The starting design is a 124-residue nanobody, modelled against a transcriptional regulator from Alistipes, or possibly one domain of that protein.

Target: MKHETSPEKRLAEWERLAEIIRRSGLSINAFALRIGLPRGENLYRIRRGANGISRDLAERIHARYPQYSIRWLLSGDEQE

Starting design: QVQLVESGGGLVQTGDSLRLSCAASGRTISKYSMGWFRQAPGKERELVAAISSDGDFTYYADFAKGRFTISRDNAKNMLYLRMSSLKPEDTAVYYCAAPQRPGKTLSVSSDLYWGQGTQVTVSS

Numbering runs sequentially along each chain, without an antibody scheme. The nanobody sits on a largely helical surface. Its CDR1 meets target Leu11, Glu15 and Arg22. CDR2 hydrogen-bonds to target Glu15, forms salt bridges with Arg47 and covers the patch around Pro7 and Leu11, while CDR3 reaches target Glu8 and Arg16.

All structures and binding changes here come from a computational model that judges predicted interfaces, and none is measured. Each round tests its swaps on the working design, the best so far.

## Round 1: Position 33

Problem: Binder Ser33, in CDR1, rests against target Leu11 and Glu15. With leucine in place of Ser33, how does predicted binding compare with the working design's?

Solution: Far behind it, so serine stays. The model finds no convincing placement for this variant. Leucine could suit a hydrophobic neighbor, but it probably needs more room than this site offers.

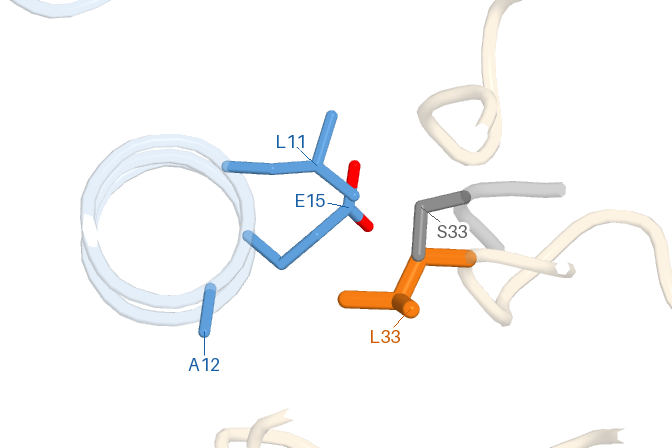
Leucine in place of Ser33 near target Leu11, Ala12 and Glu15, with the old side chain gray, the new one orange and target residues blue. Only one of the repeated predictions is pictured each time, with dashes for its possible hydrogen bonds; only those that persist from model to model count as bonds in the text.

## Round 2: Position 103

Problem: In CDR3, the backbone of Gly103 hydrogen-bonds to target Arg16. Does tyrosine in place of Gly103 make the modelled binder stickier?

Solution: No, it is predicted to be less sticky, and glycine remains. No reliable pose emerges. Glycine allows backbone shapes that other residues resist, and the loop may depend on that freedom.

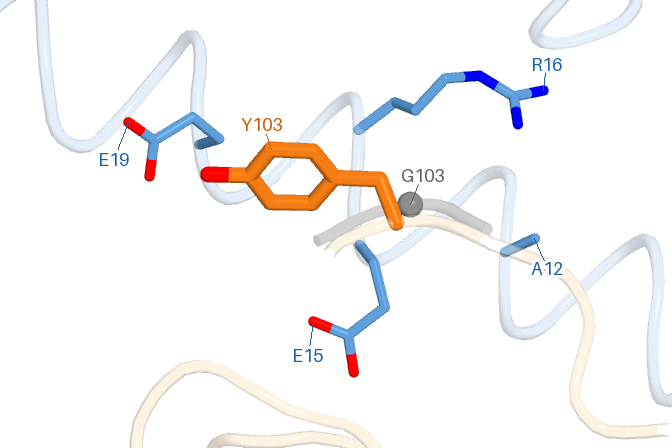
Tyrosine in place of Gly103, with target Ala12, Glu15, Arg16 and Glu19.

## Round 3: Position 33

Problem: Return to the serine lying against target Leu11 and Glu15. What is the predicted verdict on alanine in place of Ser33: tighter, looser or the same?

Solution: Tighter in the model, and Ala33 joins the working design. It touches the same two target residues. Alanine likely fits because it stays small while shedding a hydroxyl that is costly to bury beside a leucine.

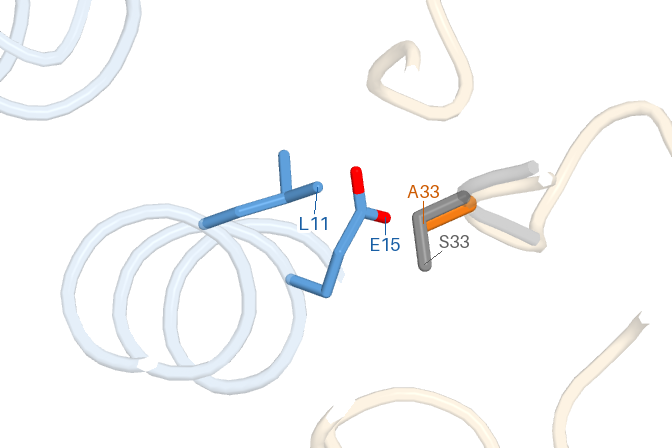
Alanine in place of Ser33, with target Leu11 and Glu15.

## Round 4: Position 103

Problem: Gly103 still offers its backbone to target Arg16. With phenylalanine in place of Gly103, where does computed binding stand against the working design?

Solution: Far behind, and the swap is dropped. The hydrogen bond survives, and the ring meets target Glu15, Arg16, Glu19 and Trp72. Elsewhere, binder Phe57 gains target Trp14 but loses Pro7, Ala33 leaves target Leu11, and Asp54 loses its salt bridge to target Arg47. Accommodating the ring seems to shift the whole nanobody.

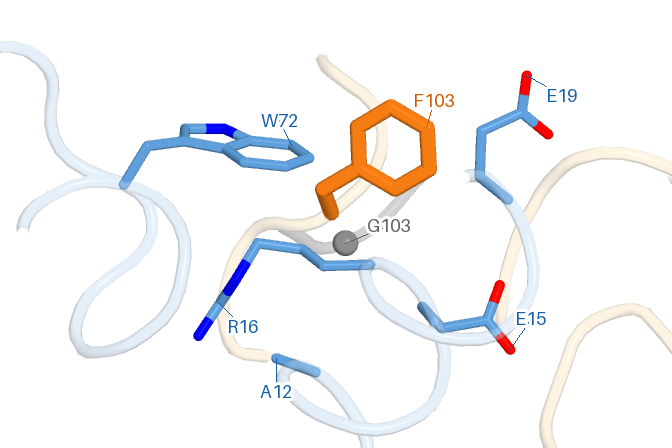
Phenylalanine in place of Gly103, with target Ala12, Glu15, Arg16, Glu19 and Trp72.

## Round 5: Position 57

Problem: Phe57, in CDR2, nestles among target Pro7, Arg10, Leu11, Arg48 and Gly49. Is a binder with lysine in place of Phe57 expected to be stickier?

Solution: No, the prediction is much less sticky, so phenylalanine stays. The complex has no dependable pose. Lysine removes a broad nonpolar face and brings positive charge toward two arginines, and either could hurt.

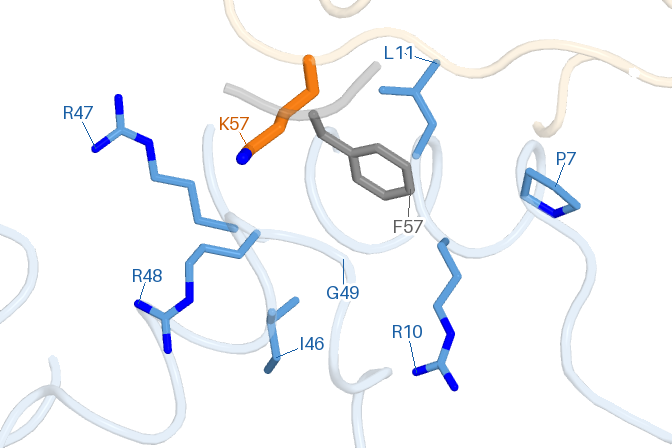
Lysine in place of Phe57, with target Pro7, Arg10, Leu11 and Ile46 through Gly49.

## Round 6: Position 52

Problem: Ser52, in CDR2, only grazes target Leu11, Trp14 and Glu15. Is predicted binding tighter, looser or unchanged with methionine in place of Ser52?

Solution: Much looser in the model, and serine is kept. The variant cannot be placed with confidence. Light contact need not mean spare room, and methionine may be too long for the gap.

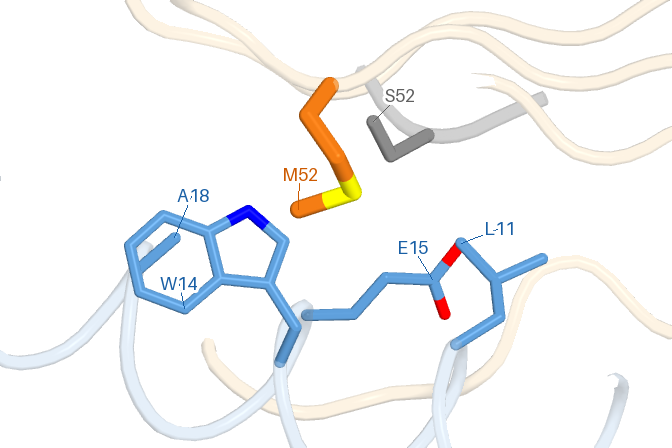
Methionine in place of Ser52, with target Leu11, Trp14, Glu15 and Ala18.

## Round 7: Position 106

Problem: Leu106, in CDR3, brushes target Glu8 and Leu11. How does phenylalanine in place of Leu106 stack up against the working design on predicted binding?

Solution: Far behind it, so leucine remains. The ring just skims target Glu8 and no longer reaches Leu11. That small change in contacts does not explain so large a setback.

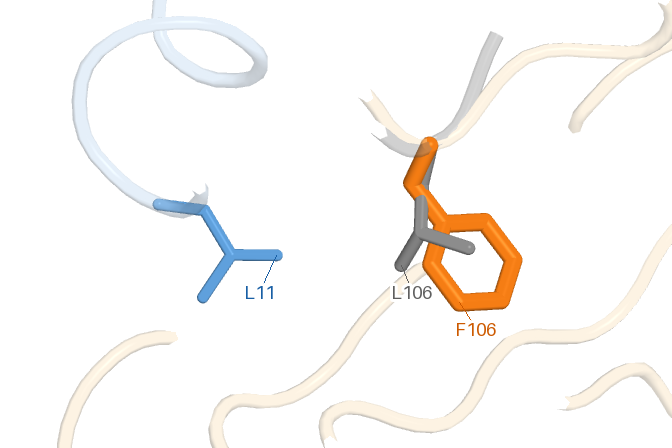
Phenylalanine in place of Leu106, with target Leu11.

## Round 8: Position 57

Problem: Consider again the ring spanning target Pro7, Arg10, Leu11, Arg48 and Gly49. Does glycine in place of Phe57 make the modelled binder stickier?

Solution: No, it is computed to be far less sticky, with no trustworthy pose, and Phe57 stays. Glycine adds no charge, yet fares badly as lysine does. The shared cause is probably the loss of the ring's packing.

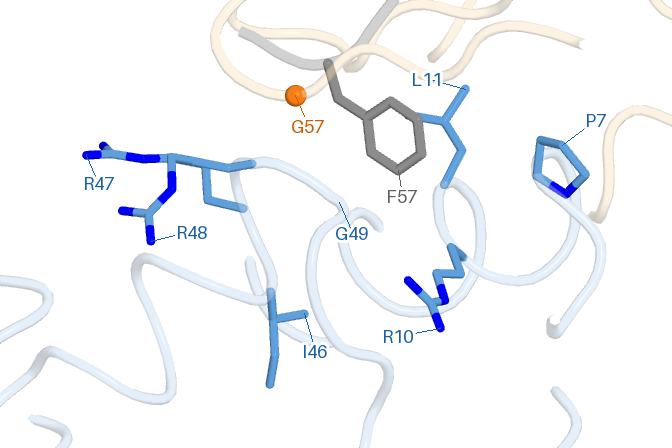
Glycine in place of Phe57, with target Pro7, Arg10, Leu11 and Ile46 through Gly49.

## Round 9: Position 56

Problem: Asp56, in CDR2, lies against target Arg47 and forms a salt bridge with it. What does the model say of phenylalanine in place of Asp56: tighter, looser or the same?

Solution: Predicted binding is tighter, and Phe56 is carried forward. The ring packs against target Arg47, and binder Lys31 regains its starting contact with target Arg22. Aromatic rings pair well with arginine's flat, charged end. With binder Asp54 still supplying a salt bridge, a ring may be worth more than another acid.

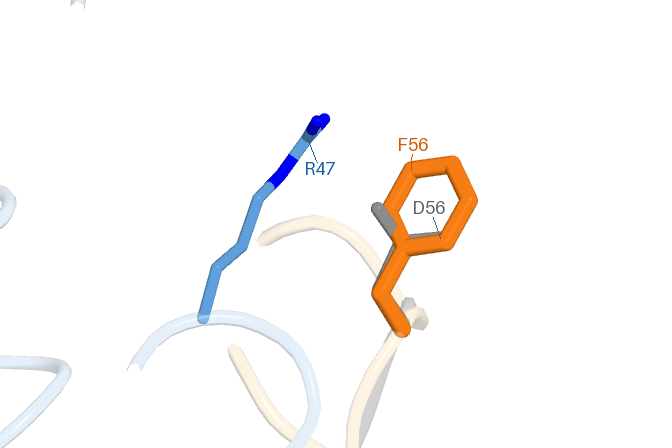
Phenylalanine in place of Asp56, with target Arg47.

## Round 10: Position 103

Problem: The working design now carries Phe56, and Gly103 still bonds to target Arg16. In this setting, how does phenylalanine in place of Gly103 compare on computed binding?

Solution: It falls behind, and glycine stays. The ring again meets target Glu15, Arg16, Glu19 and Trp72 and the backbone bond holds, this time with no contacts lost elsewhere. Displacement therefore cannot be the whole explanation. Loop strain, or covering charged residues with a ring, could account for all the aromatic swaps here.

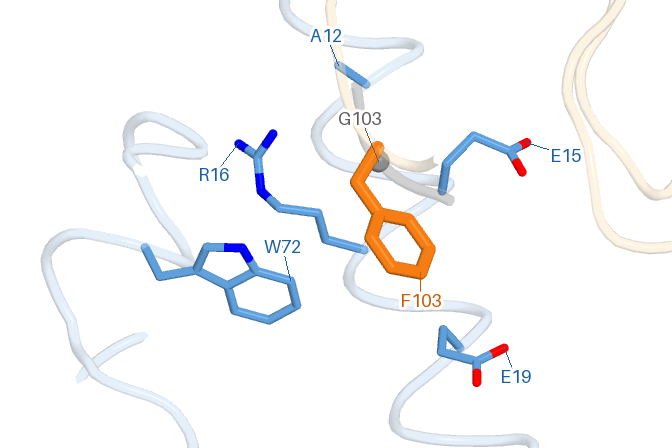
Phenylalanine in place of Gly103, shown among target Ala12, Glu15, Arg16, Glu19 and Trp72.

## Round 11: Position 50

Problem: Ala50, in CDR2, makes only faint contact with target Leu11. Does valine in place of Ala50 give a stickier binder in the model?

Solution: No, the prediction is less sticky, so alanine remains. Binder Val50 and Ser52 now both press on target Leu11, but Ala33 loses it, and Gly103 loses its bond to target Arg16. The extra bulk appears to gain local packing at the expense of the wider fit.

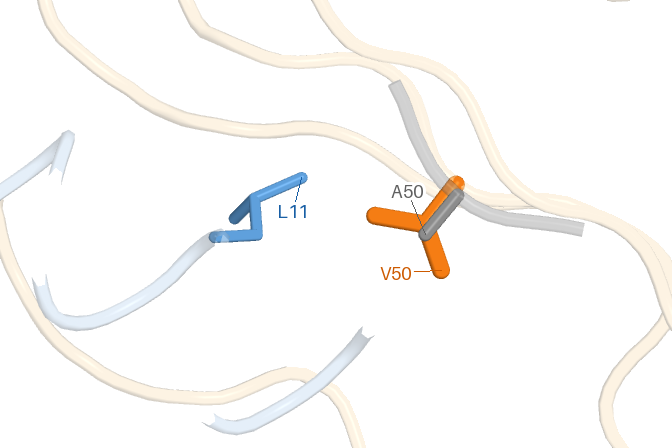
Valine in place of Ala50, with target Leu11.

## Round 12: Position 56

Problem: Binder Phe56 rests on target Arg47. What is the computed verdict on tryptophan in place of Phe56: tighter, looser or the same?

Solution: About the same in the model, and Phe56 is retained. Tryptophan lies against the same arginine and finds no other partner. One ring apparently supplies what this spot can use.

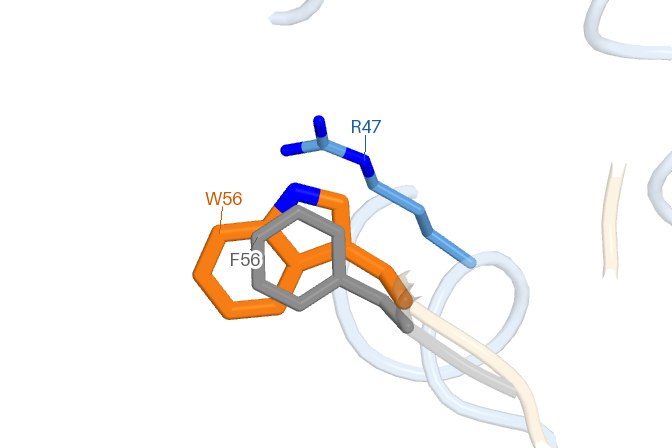
Tryptophan in place of Phe56, with target Arg47.

## Round 13: Positions 31 and 105

Problem: Lys31, in CDR1, leans on target Arg22, and Thr105, in CDR3, on target Glu8. With aspartate in place of Lys31 and phenylalanine in place of Thr105, where does predicted binding stand against the working design?

Solution: Behind it, and neither swap is kept. Asp31 still touches target Arg22, adding a salt bridge and a backbone hydrogen bond. Phe105 leaves target Glu8 for Lys9 and Ala12. Losing Glu8 may outweigh the new charge pair, but neither swap is tested alone.

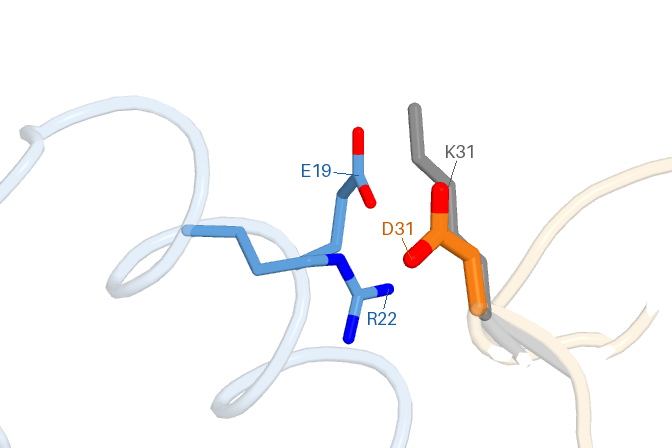
Aspartate in place of Lys31, with target Glu19 and Arg22.

## Round 14: Position 52

Problem: Ser52 remains in light contact with target Leu11, Trp14 and Glu15. Would glutamine in place of Ser52 be expected to make the binder stickier?

Solution: No, the model makes it far less sticky and settles on no credible pose. Serine stays. Polar glutamine and nonpolar methionine fare similarly, which points to size as the likely obstacle.

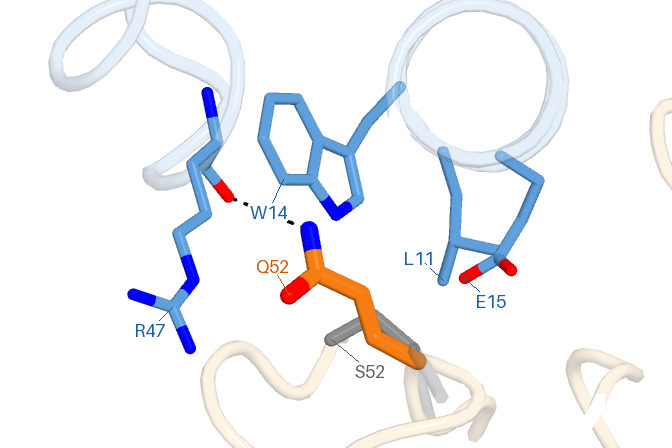
Glutamine in place of Ser52, with target Leu11, Trp14, Glu15 and Arg47.

## Round 15: Position 33

Problem: Binder Ala33 sits against target Leu11 and Glu15. Does tyrosine in place of Ala33 leave predicted binding tighter, looser or unchanged?

Solution: The prediction is much looser, so alanine stays. Tyrosine keeps both contacts and adds target Ala12, but touching more does not mean fitting better. Like leucine, it probably crowds a place where the binder approaches the helix closely.

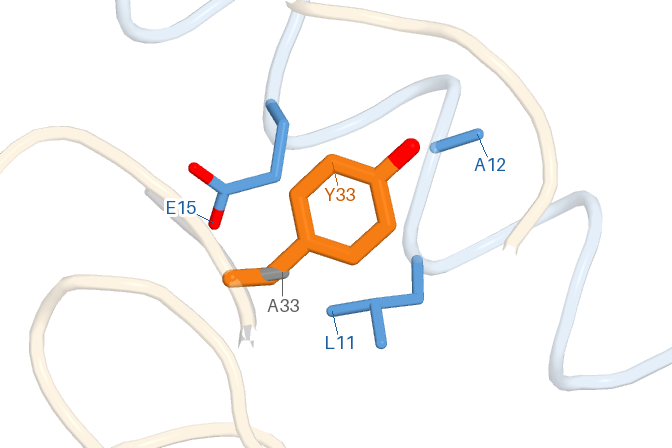
Tyrosine in place of Ala33, with target Leu11, Ala12 and Glu15.

## Round 16: Position 53

Problem: Ser53, in CDR2, hydrogen-bonds to target Glu15 through both backbone and side chain. How does asparagine in place of Ser53 measure up to the working design on modelled binding?

Solution: It trails far behind, with no reliable placement, and serine is kept. Asparagine can donate hydrogen bonds too, but its longer reach probably spoils the geometry that lets backbone and hydroxyl hold one glutamate together.

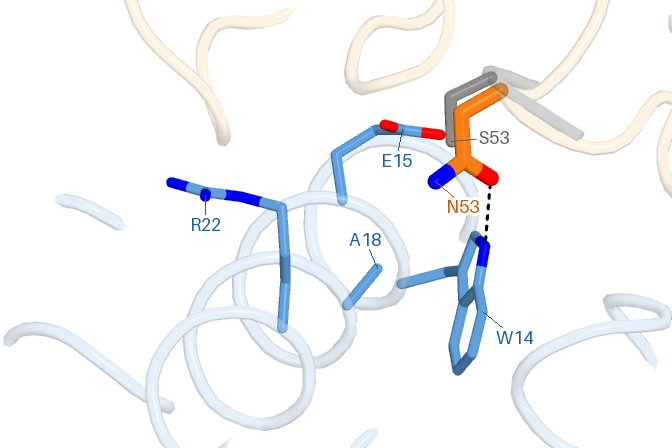
Asparagine in place of Ser53, with target Trp14, Glu15, Ala18 and Arg22.

## Round 17: Positions 31 and 59

Problem: Lys31 touches target Arg22, while Tyr59, in CDR2, covers target Pro7 and Glu8. Do arginine in place of Lys31 and leucine in place of Tyr59 make the modelled binder stickier?

Solution: Yes, stickier by prediction, and both swaps are kept. Arg31 forms a salt bridge with target Glu19 and still lies against Arg22, despite their like charges. Leu59 keeps target Pro7 and Glu8 and adds Leu11, while binder Phe57 loses Pro7. The charge pair, the nonpolar packing or both could be responsible, since the swaps arrive together.

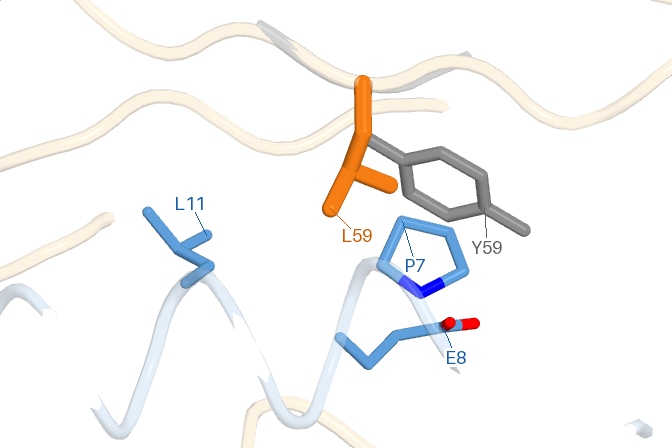
Leucine in place of Tyr59, with target Pro7, Glu8 and Leu11.

## What this target wants

The best design overall carries Arg31, Ala33, Phe56 and Leu59. Its predicted binding is far better than the starting design's, and its modelled interface is confident.

Final design: QVQLVESGGGLVQTGDSLRLSCAASGRTISRYAMGWFRQAPGKERELVAAISSDGFFTLYADFAKGRFTISRDNAKNMLYLRMSSLKPEDTAVYYCAAPQRPGKTLSVSSDLYWGQGTQVTVSS

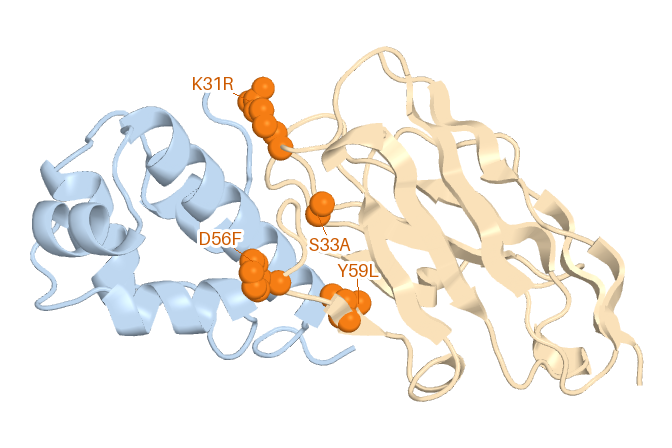
The whole final complex, with the target pale blue, the binder pale orange and side chains that differ from the start as orange spheres.

The predictions favor nonpolar cover around target Leu11, supplied by a tiny Ala33 and the ring of Phe57. Target Glu15 suits the paired hydrogen bonds of Ser53. At target Arg47, the favored arrangement is the acid Asp54 with an aromatic residue at 56, where phenylalanine is enough. Gly103 offers its backbone to target Arg16. Arg31, reaching target Glu19, and Leu59, reaching target Leu11, are supported only as a pair.

The final model also has binder Arg101 in a salt bridge with target Glu78, Pro102 against target Glu19, and both Thr105 and framework Leu47 against target Glu8, though no round tests these individually.

The predictions argue against enlarging binder positions 33, 50, 52, 53, 103 or 106, and against removing the ring at 57. On this surface they favor small residues where the chains come close, with aromatic bulk placed beside the arginines that CDR2 meets.